Researcher: The target is the cation tolerance protein CutA from the Patescibacteria group: MAKIVWVLVNCNNKKEAQYIGMAALKARMCSCFDIMPRLQASYFWPPRKNKIEHTKGVMLILETVKNNVSLLRNLIKKVHSDTLPFLGVLEIDVEQSYATWVRNEIRS

The starting design is a 66-residue minibinder: NDEDYSRRSGRGRDRGFASERERTILLRFIDMIADGIDAEALREFISESKPSDSLRDLMLALIRMN

The predicted pose of the binder on its target:
Amino acid sequence: MAKIVWVLVNCNNKKEAQYIGMAALKARMCSCFDIMPRLQASYFWPPRKNKIEHTKGVMLILETVKNNVSLLRNLIKKVHSDTLPFLGVLEIDVEQSYATWVRNEIRS
Amino acid sequence: NDEDYSRRSGRGRDRGFASERERTILLRFIDMIADGIDAEALREFISESKPSDSLRDLMLALIRMN
């Protein structure tokens, strides 16, 4: 097993996720990206108020390595329409050959 | 006014209209990288587009990663 990184980004719609994902892929900052539906997000809004809001959108998953995360976050921040989108970083154990493919497709 | 209020709805959904120009510059720059445009032409594009310091640093880092 070897480690790669998933960068998780909530996007408002598929078009935004495609713009961010394609930008990262074209810049060789990720080996691939997936777009998954977010059927429902529920939360209180405005902050510290009692009104519950429900939204939907998509989640963008960018597969990369730890060393690219800082630059990738900067790219996402410039392209994303929200000023403070959810952006998470998750280390994932994968098969060695998969991690090798990830490293070979990105530039460093 | 309801346009300003609606634009601020949702978790982390403040949208800065000023970022649209920089987003356009960056996306075009990345397309140039993907098309194999050489580093000299990429640096000229940076100079001509007059990006903010943070965007300029990002664009230069992308050149270094080739």

Where does it sit?

Modeller: Its first and third helices cover a hydrophobic patch of target Ala23, Met29, Leu71, Leu75 and Val79, flanked by target Lys26 and Lys78. All structures and binding outcomes here are computed, and none is measured.

Researcher: The first step is p.Arg11Gln/p.Asp31Thr/p.Leu55Lys. Binder Arg11 touches target Tyr43 near Arg38, while binder Asp31 salt-bridges target Lys26 and binder Leu55 rests on target Lys78. Does affinity stay intact?

Modeller: No, predicted affinity drops, so the start remains the incumbent, our best design so far. No reliable pose emerges, but removing an acid and adding a lysine beside target lysines plausibly hurts.

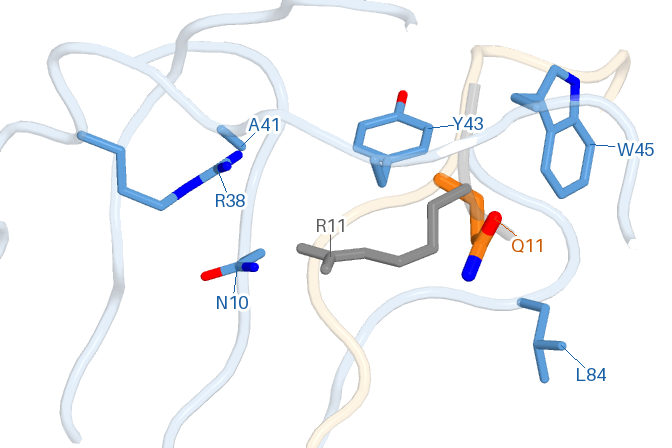
The p.Arg11Gln edit near target Arg38 and Tyr43, with the old side chain gray, the new orange and target residues blue. Throughout, dashed lines are the polar contacts of just the one model drawn; the text follows the consensus of the predictions, so the two can differ.

Researcher: What affinity change is expected for p.Asp4Arg/p.Asp14Ala/p.Leu62Ile? Binder Asp4 has no stable partner, Asp14 grazes target Ser81 and Thr83, and binder Leu62 meets target Met29.

Modeller: None to speak of, so the incumbent stays. Isoleucine, similarly hydrophobic, keeps the contact with target Met29, though some packing elsewhere disappears.

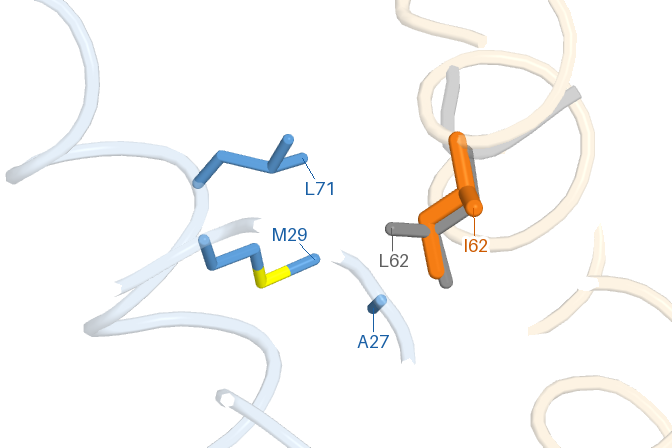
The p.Leu62Ile edit beside target Met29 and Leu71.

Researcher: In p.Asp14Ala/p.Met65His, the loop edit returns, and the outgoing methionine lies against target Leu71. Would I regret ordering it?

Modeller: No, predicted binding improves, and both edits carry forward. In a shifted pose, histidine keeps target Leu71 and hydrogen-bonds to the target backbone at Arg28 and Ile106. A ring that both packs and bonds may suit this spot, though neither edit is isolated.

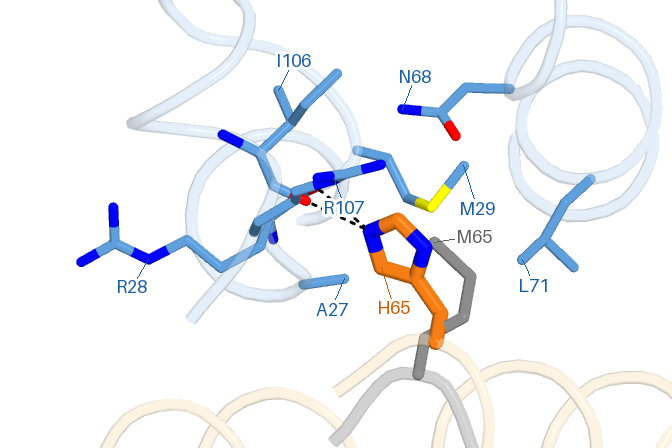
The p.Met65His edit among target Arg28, Leu71 and Ile106.

Researcher: Does p.Asp2Pro/p.Leu62Ile leave affinity intact? Binder Asp2 has no lasting contact, and Leu62 now touches target Met29 and Leu71.

Modeller: Predicted affinity actually increases, giving a new incumbent. The pose moves, isoleucine retains only target Met29, and proline finds no partner. These contacts don't explain the gain.

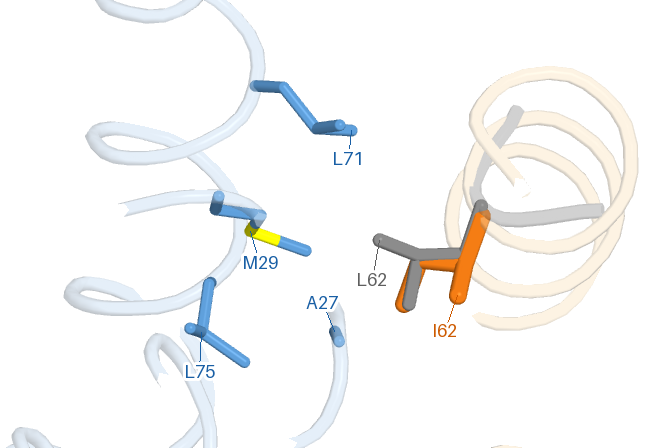
The p.Leu62Ile edit near target Met29, Leu71 and Leu75.

Researcher: What is expected from p.Arg7Thr/p.Arg15Asp/p.Glu22Asp? Binder Arg7 skims the target around Tyr43, binder Arg15 bonds to target His80's backbone, and binder Glu22 pairs with target Lys78.

Modeller: A decrease in predicted affinity. The salt bridge survives, but threonine only brushes target Trp45, and binder Asp15 loses the backbone bond as the pose shifts. Aspartate cannot donate that hydrogen bond, which may contribute.

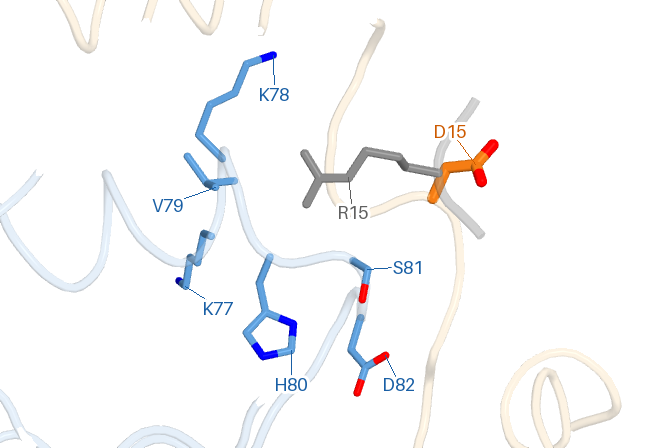
The p.Arg15Asp edit beside target His80 and Ser81.

Researcher: Would I regret p.Gly10Trp/p.Arg23Trp/p.His65Trp? Binder Gly10 is free and Arg23 touches target Val79. Binder His65 now bonds to the backbone of target Arg28 and Arg107.

Modeller: Probably; predicted binding gets far worse. No dependable pose results, so crowding by the bulky indoles is only a guess.

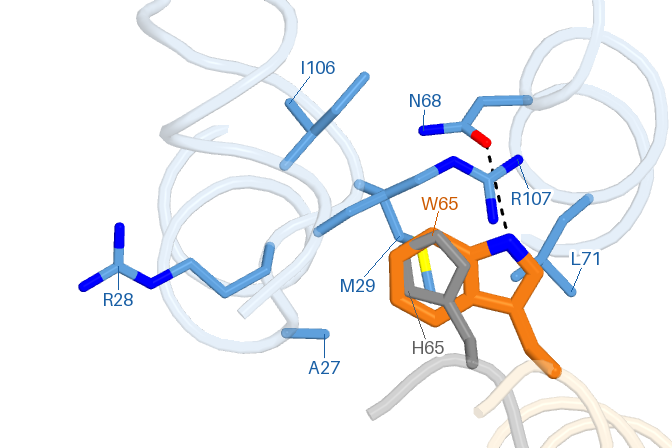
The p.His65Trp edit among target Arg28, Leu71 and Arg107.

Researcher: Does affinity survive p.Arg7Lys/p.His65Arg, which replaces the lightly engaged arginine and that backbone-bonding histidine?

Modeller: No, predicted affinity falls sharply. Yet the lysine lies on target Tyr43, and the new arginine bonds to target Asn68 and the backbone of Ala27, Arg28 and Arg107. The contacts don't account for the loss.

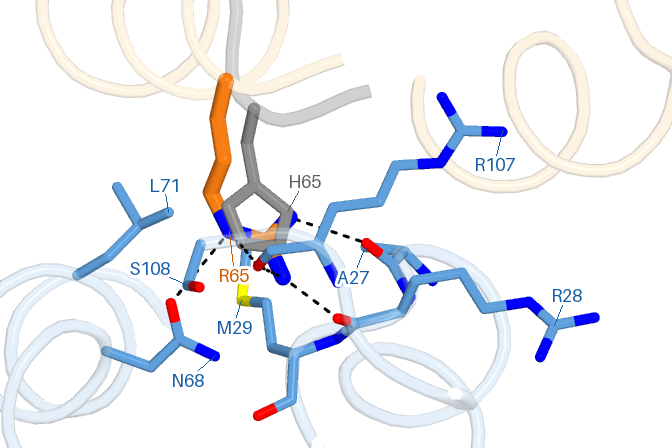
The p.His65Arg edit near target Ala27, Asn68 and Arg107.

Researcher: What change is expected for p.Arg11Lys/p.Arg15Ile/p.Asp31Gly? Binder Arg11 is now unengaged, Arg15 holds target His80 and Ser81, and binder Asp31 pairs with target Lys26.

Modeller: A large decrease in computed affinity. None of the replacements keeps a stable contact. Losing the salt bridge and backbone bond could matter, and glycine may loosen the helix.

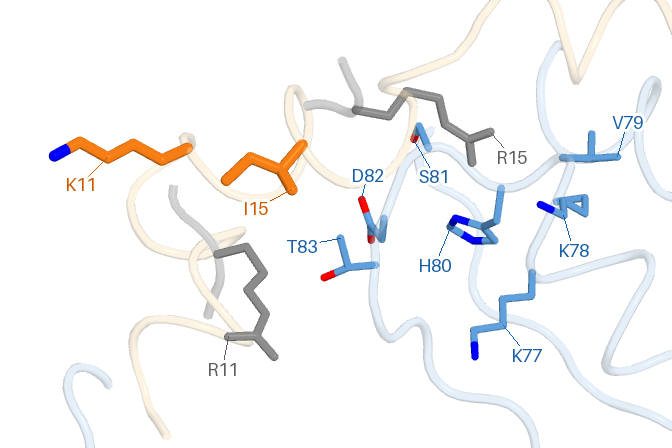
The p.Arg15Ile and p.Arg11Lys edits with target His80, Ser81 and Asp82.

Researcher: Is p.Arg23Val/p.His65Met an order I'd regret? The arginine rests on target Val79, and the histidine adds packing on target Leu71 and Arg107 to its hydrogen bonds.

Modeller: Probably; modelled binding is much weaker. That packing persists, but methionine lacks the backbone bonds, and binder Asn66 loses its bond to target Ala27. Since arginine bonds here yet its variant also fares badly, histidine's shape may matter, although accompanying edits cloud the comparison.

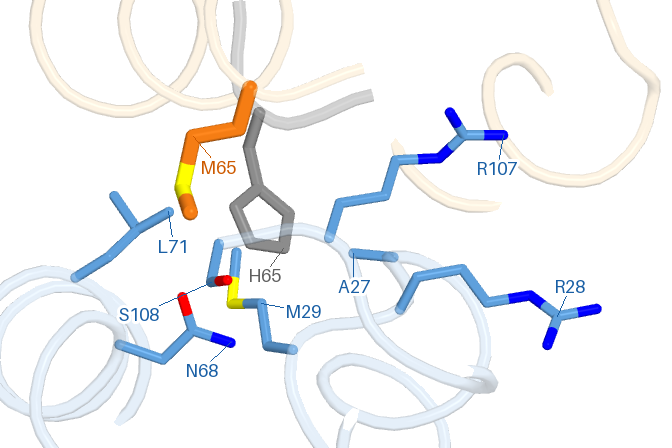
The p.His65Met edit beside target Arg28, Leu71 and Arg107.

Researcher: Does p.Ser6Asn/p.Leu26Met/p.Asn66Leu preserve affinity? The serine grazes target Asp82, the leucine covers target Leu75 and Lys78, and the asparagine bonds to target Ala27's backbone.

Modeller: No, predicted affinity drops steeply, with no trustworthy pose. A leucine side chain cannot make that terminal hydrogen bond, which is one possible cause.

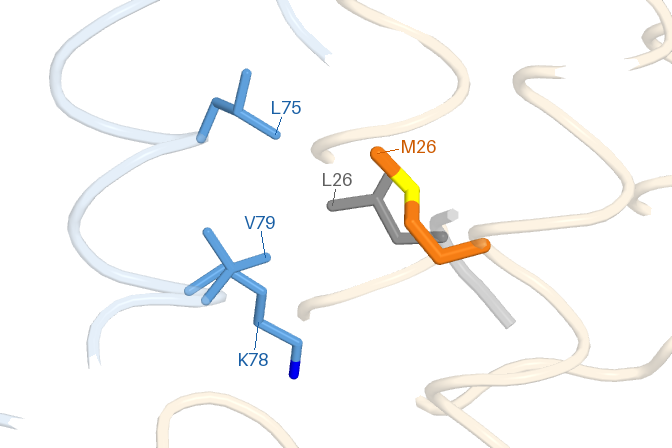
The p.Leu26Met edit near target Leu75, Lys78 and Val79.

Researcher: What should I expect from p.Glu3Ala/p.Tyr5Arg/p.Leu27Met? The glutamate has no partner, the tyrosine brushes target Trp45, and the leucine meets target Tyr19 and Val79.

Modeller: An increase in predicted affinity, making this the incumbent. In a shifted pose, alanine meets target Pro85, and arginine lies against target Tyr43 and Trp45 while salt-bridging Glu53. Methionine spans target Tyr19 and Ala23. Both loop anchoring and methionine's flexibility could help.

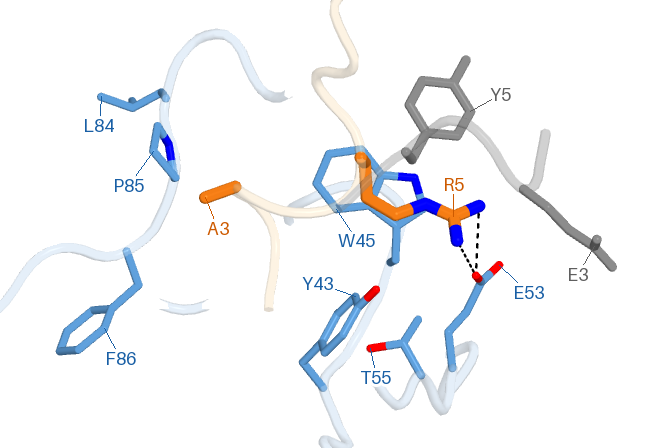
The p.Tyr5Arg and p.Glu3Ala edits among target Tyr43, Trp45, Glu53 and Pro85.

Researcher: Would I regret p.Pro2Asp/p.Arg5Tyr/p.Arg15Asp? Binder Arg5 has those new contacts, Arg15 is now free, and Pro2 touches target Trp45.

Modeller: Not really; predicted binding is about unchanged, and the incumbent stays. The pose shifts, the aspartates are unengaged and tyrosine only skims target Trp45, suggesting the lost contacts are dispensable.

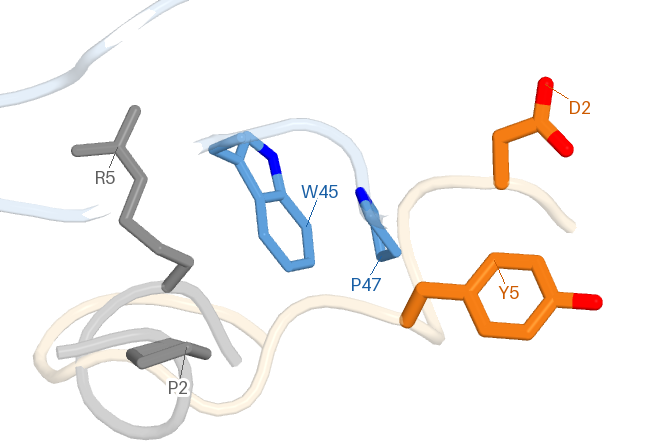
The p.Arg5Tyr and p.Pro2Asp edits near target Trp45 and Pro47, with the old binder overlaid on the new pose.

Researcher: Does p.Asp4Arg/p.Phe17Gln/p.Arg23Lys leave affinity intact? The aspartate pairs with target Arg38 near Asp82, the phenylalanine covers target Val79 to Ser81, and the outgoing arginine engages target Tyr19 and Val79.

Modeller: Predicted affinity actually rises, and all three edits carry forward. The new arginine meets target Trp45, lysine keeps target Tyr19, and glutamine bonds to the backbone of target His80, Ser81 and Asp82. An amide plausibly suits that loop, though the credit can't be divided.

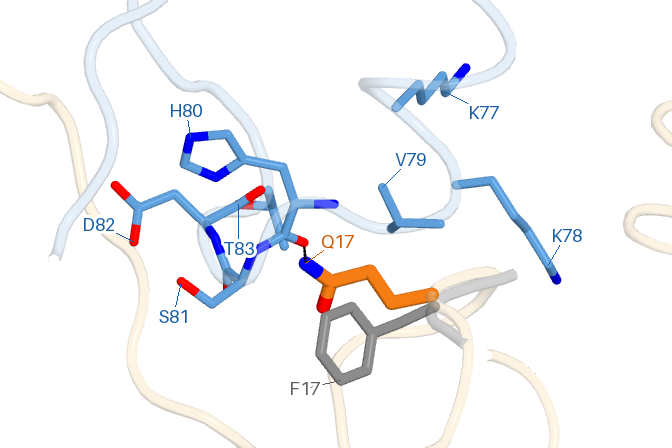
The p.Phe17Gln edit beside target His80, Ser81 and Asp82.

Researcher: What change is expected for p.Arg4Asp/p.Arg5Tyr? Binder Arg4 rests on target Trp45, while binder Arg5 now just grazes target Trp45 and Asp82.

Modeller: Hardly any in predicted affinity, so the incumbent holds. Aspartate brushes target Trp45 and tyrosine finds target Leu84. This end of the binder seems tolerant.

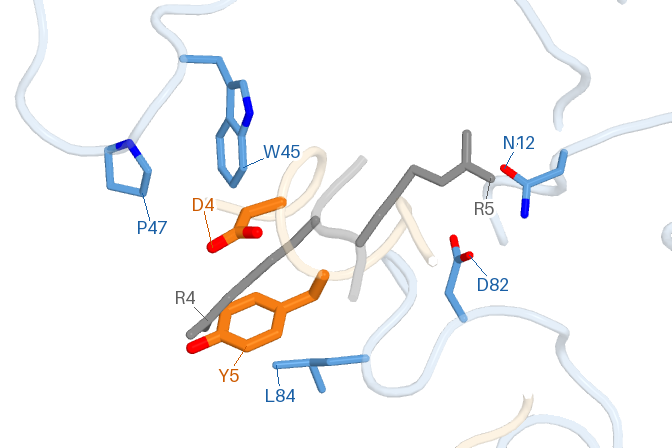
The p.Arg4Asp and p.Arg5Tyr edits near target Trp45 and Leu84.

Researcher: Would I regret p.Lys23Val/p.Ile30Val? The lysine engages target Tyr19, and the isoleucine sits on target Ala23, Lys26 and Ala27.

Modeller: Probably; predicted binding worsens. Binder Val23 switches to target Val79, and binder Val30 no longer reaches target Ala27. Binder Gln17 also loses its bonds to target His80 and Ser81. Shorter side chains may fill this surface less well.

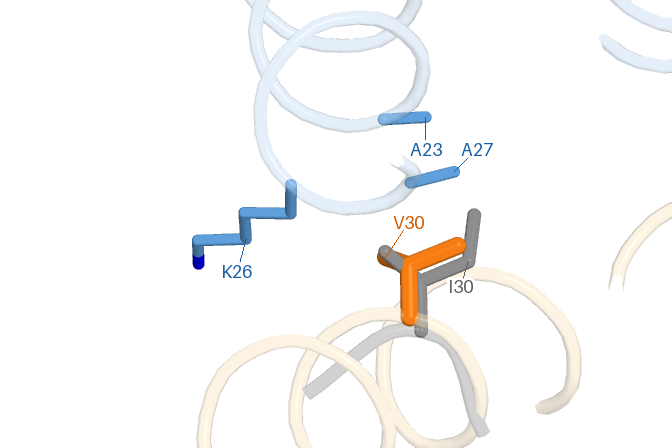
The p.Ile30Val edit against target Ala23, Lys26 and Ala27.

Researcher: Does affinity hold with p.Lys23Arg/p.Ala61Ile? That lysine lies on target Tyr19, and the alanine scarcely reaches target Leu71.

Modeller: No, predicted affinity drops. Arginine keeps target Tyr19, while isoleucine only skims target Leu71 and Asn74. The same binder Gln17 bonds disappear, but the cause is unclear.

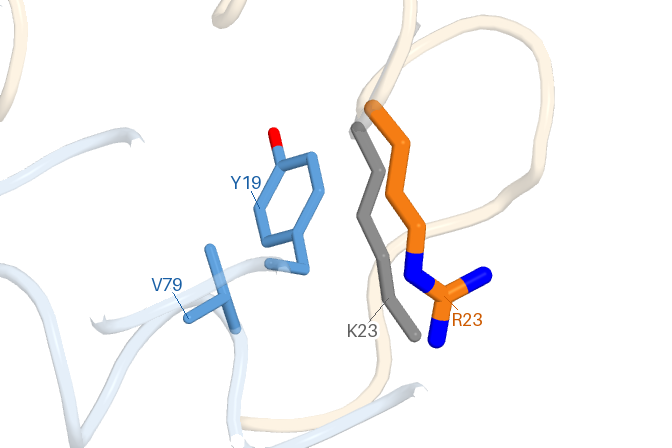
The p.Lys23Arg edit beside target Tyr19 and Val79.

Researcher: What is expected for p.Glu22Lys/p.Ile62Val? The glutamate now only brushes target Lys78, and the isoleucine meets target Met29.

Modeller: No real change in predicted affinity, so neither edit is kept. Lysine bonds to target Lys78's backbone despite their like charges, perhaps offsetting valine's looser fit. Those binder Gln17 bonds vanish here too, so their loss alone is unlikely to explain the previous drops.

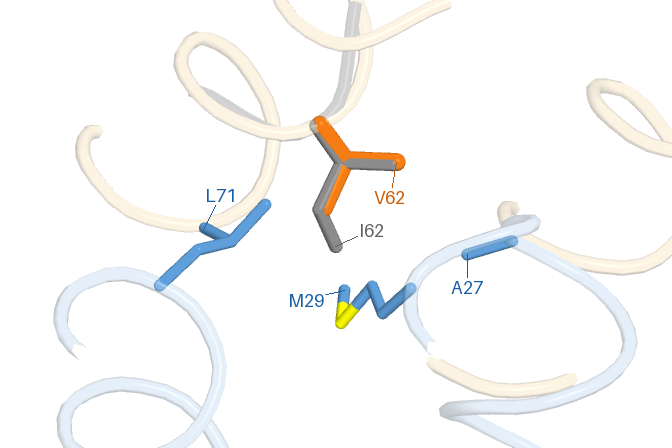
The p.Ile62Val edit near target Ala27 and Met29.

Researcher: Which design is best overall?

Modeller: The incumbent from the p.Asp4Arg/p.Phe17Gln/p.Arg23Lys step, which has a confidently modelled interface and is predicted to bind far better than the start: NPARRSRRSGRGRARGQASEREKTILMRFIDMIADGIDAEALREFISESKPSDSLRDLMLAIIRHN

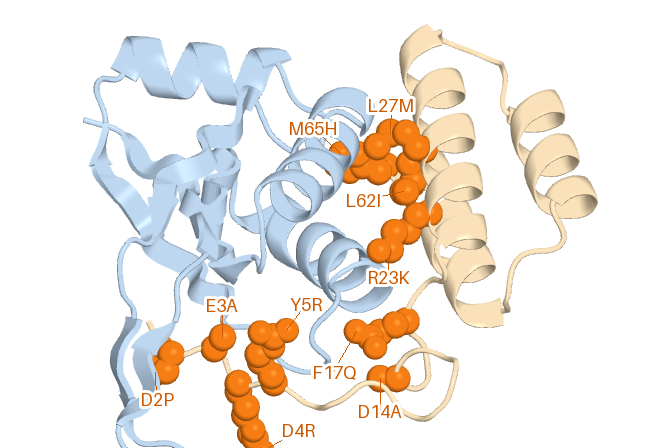
The final complex, with the target pale blue, the binder pale orange and side chains that differ from the start as orange spheres.

Researcher: What does this target want from a binder?

Modeller: The predictions favor a hydrophobic center: binder Met27 and Ile30 along the target helix from Tyr19 to Ala27, binder Leu55 and Leu58 around target Lys78, and binder Ile62 on target Met29. Around it they favor an acid at binder position 31 facing target Lys26, and backbone hydrogen bonds from binder Gln17, His65 and Asn66. Binder position 23 takes lysine or arginine against target Tyr19, while the first few binder residues are forgiving.

Because the edits come in groups, single positions remain inferences. Still, the predictions argue against replacing binder His65, removing the acid at 31, putting valine or tryptophan at 23, or trading backbone-bonding side chains for hydrophobic ones.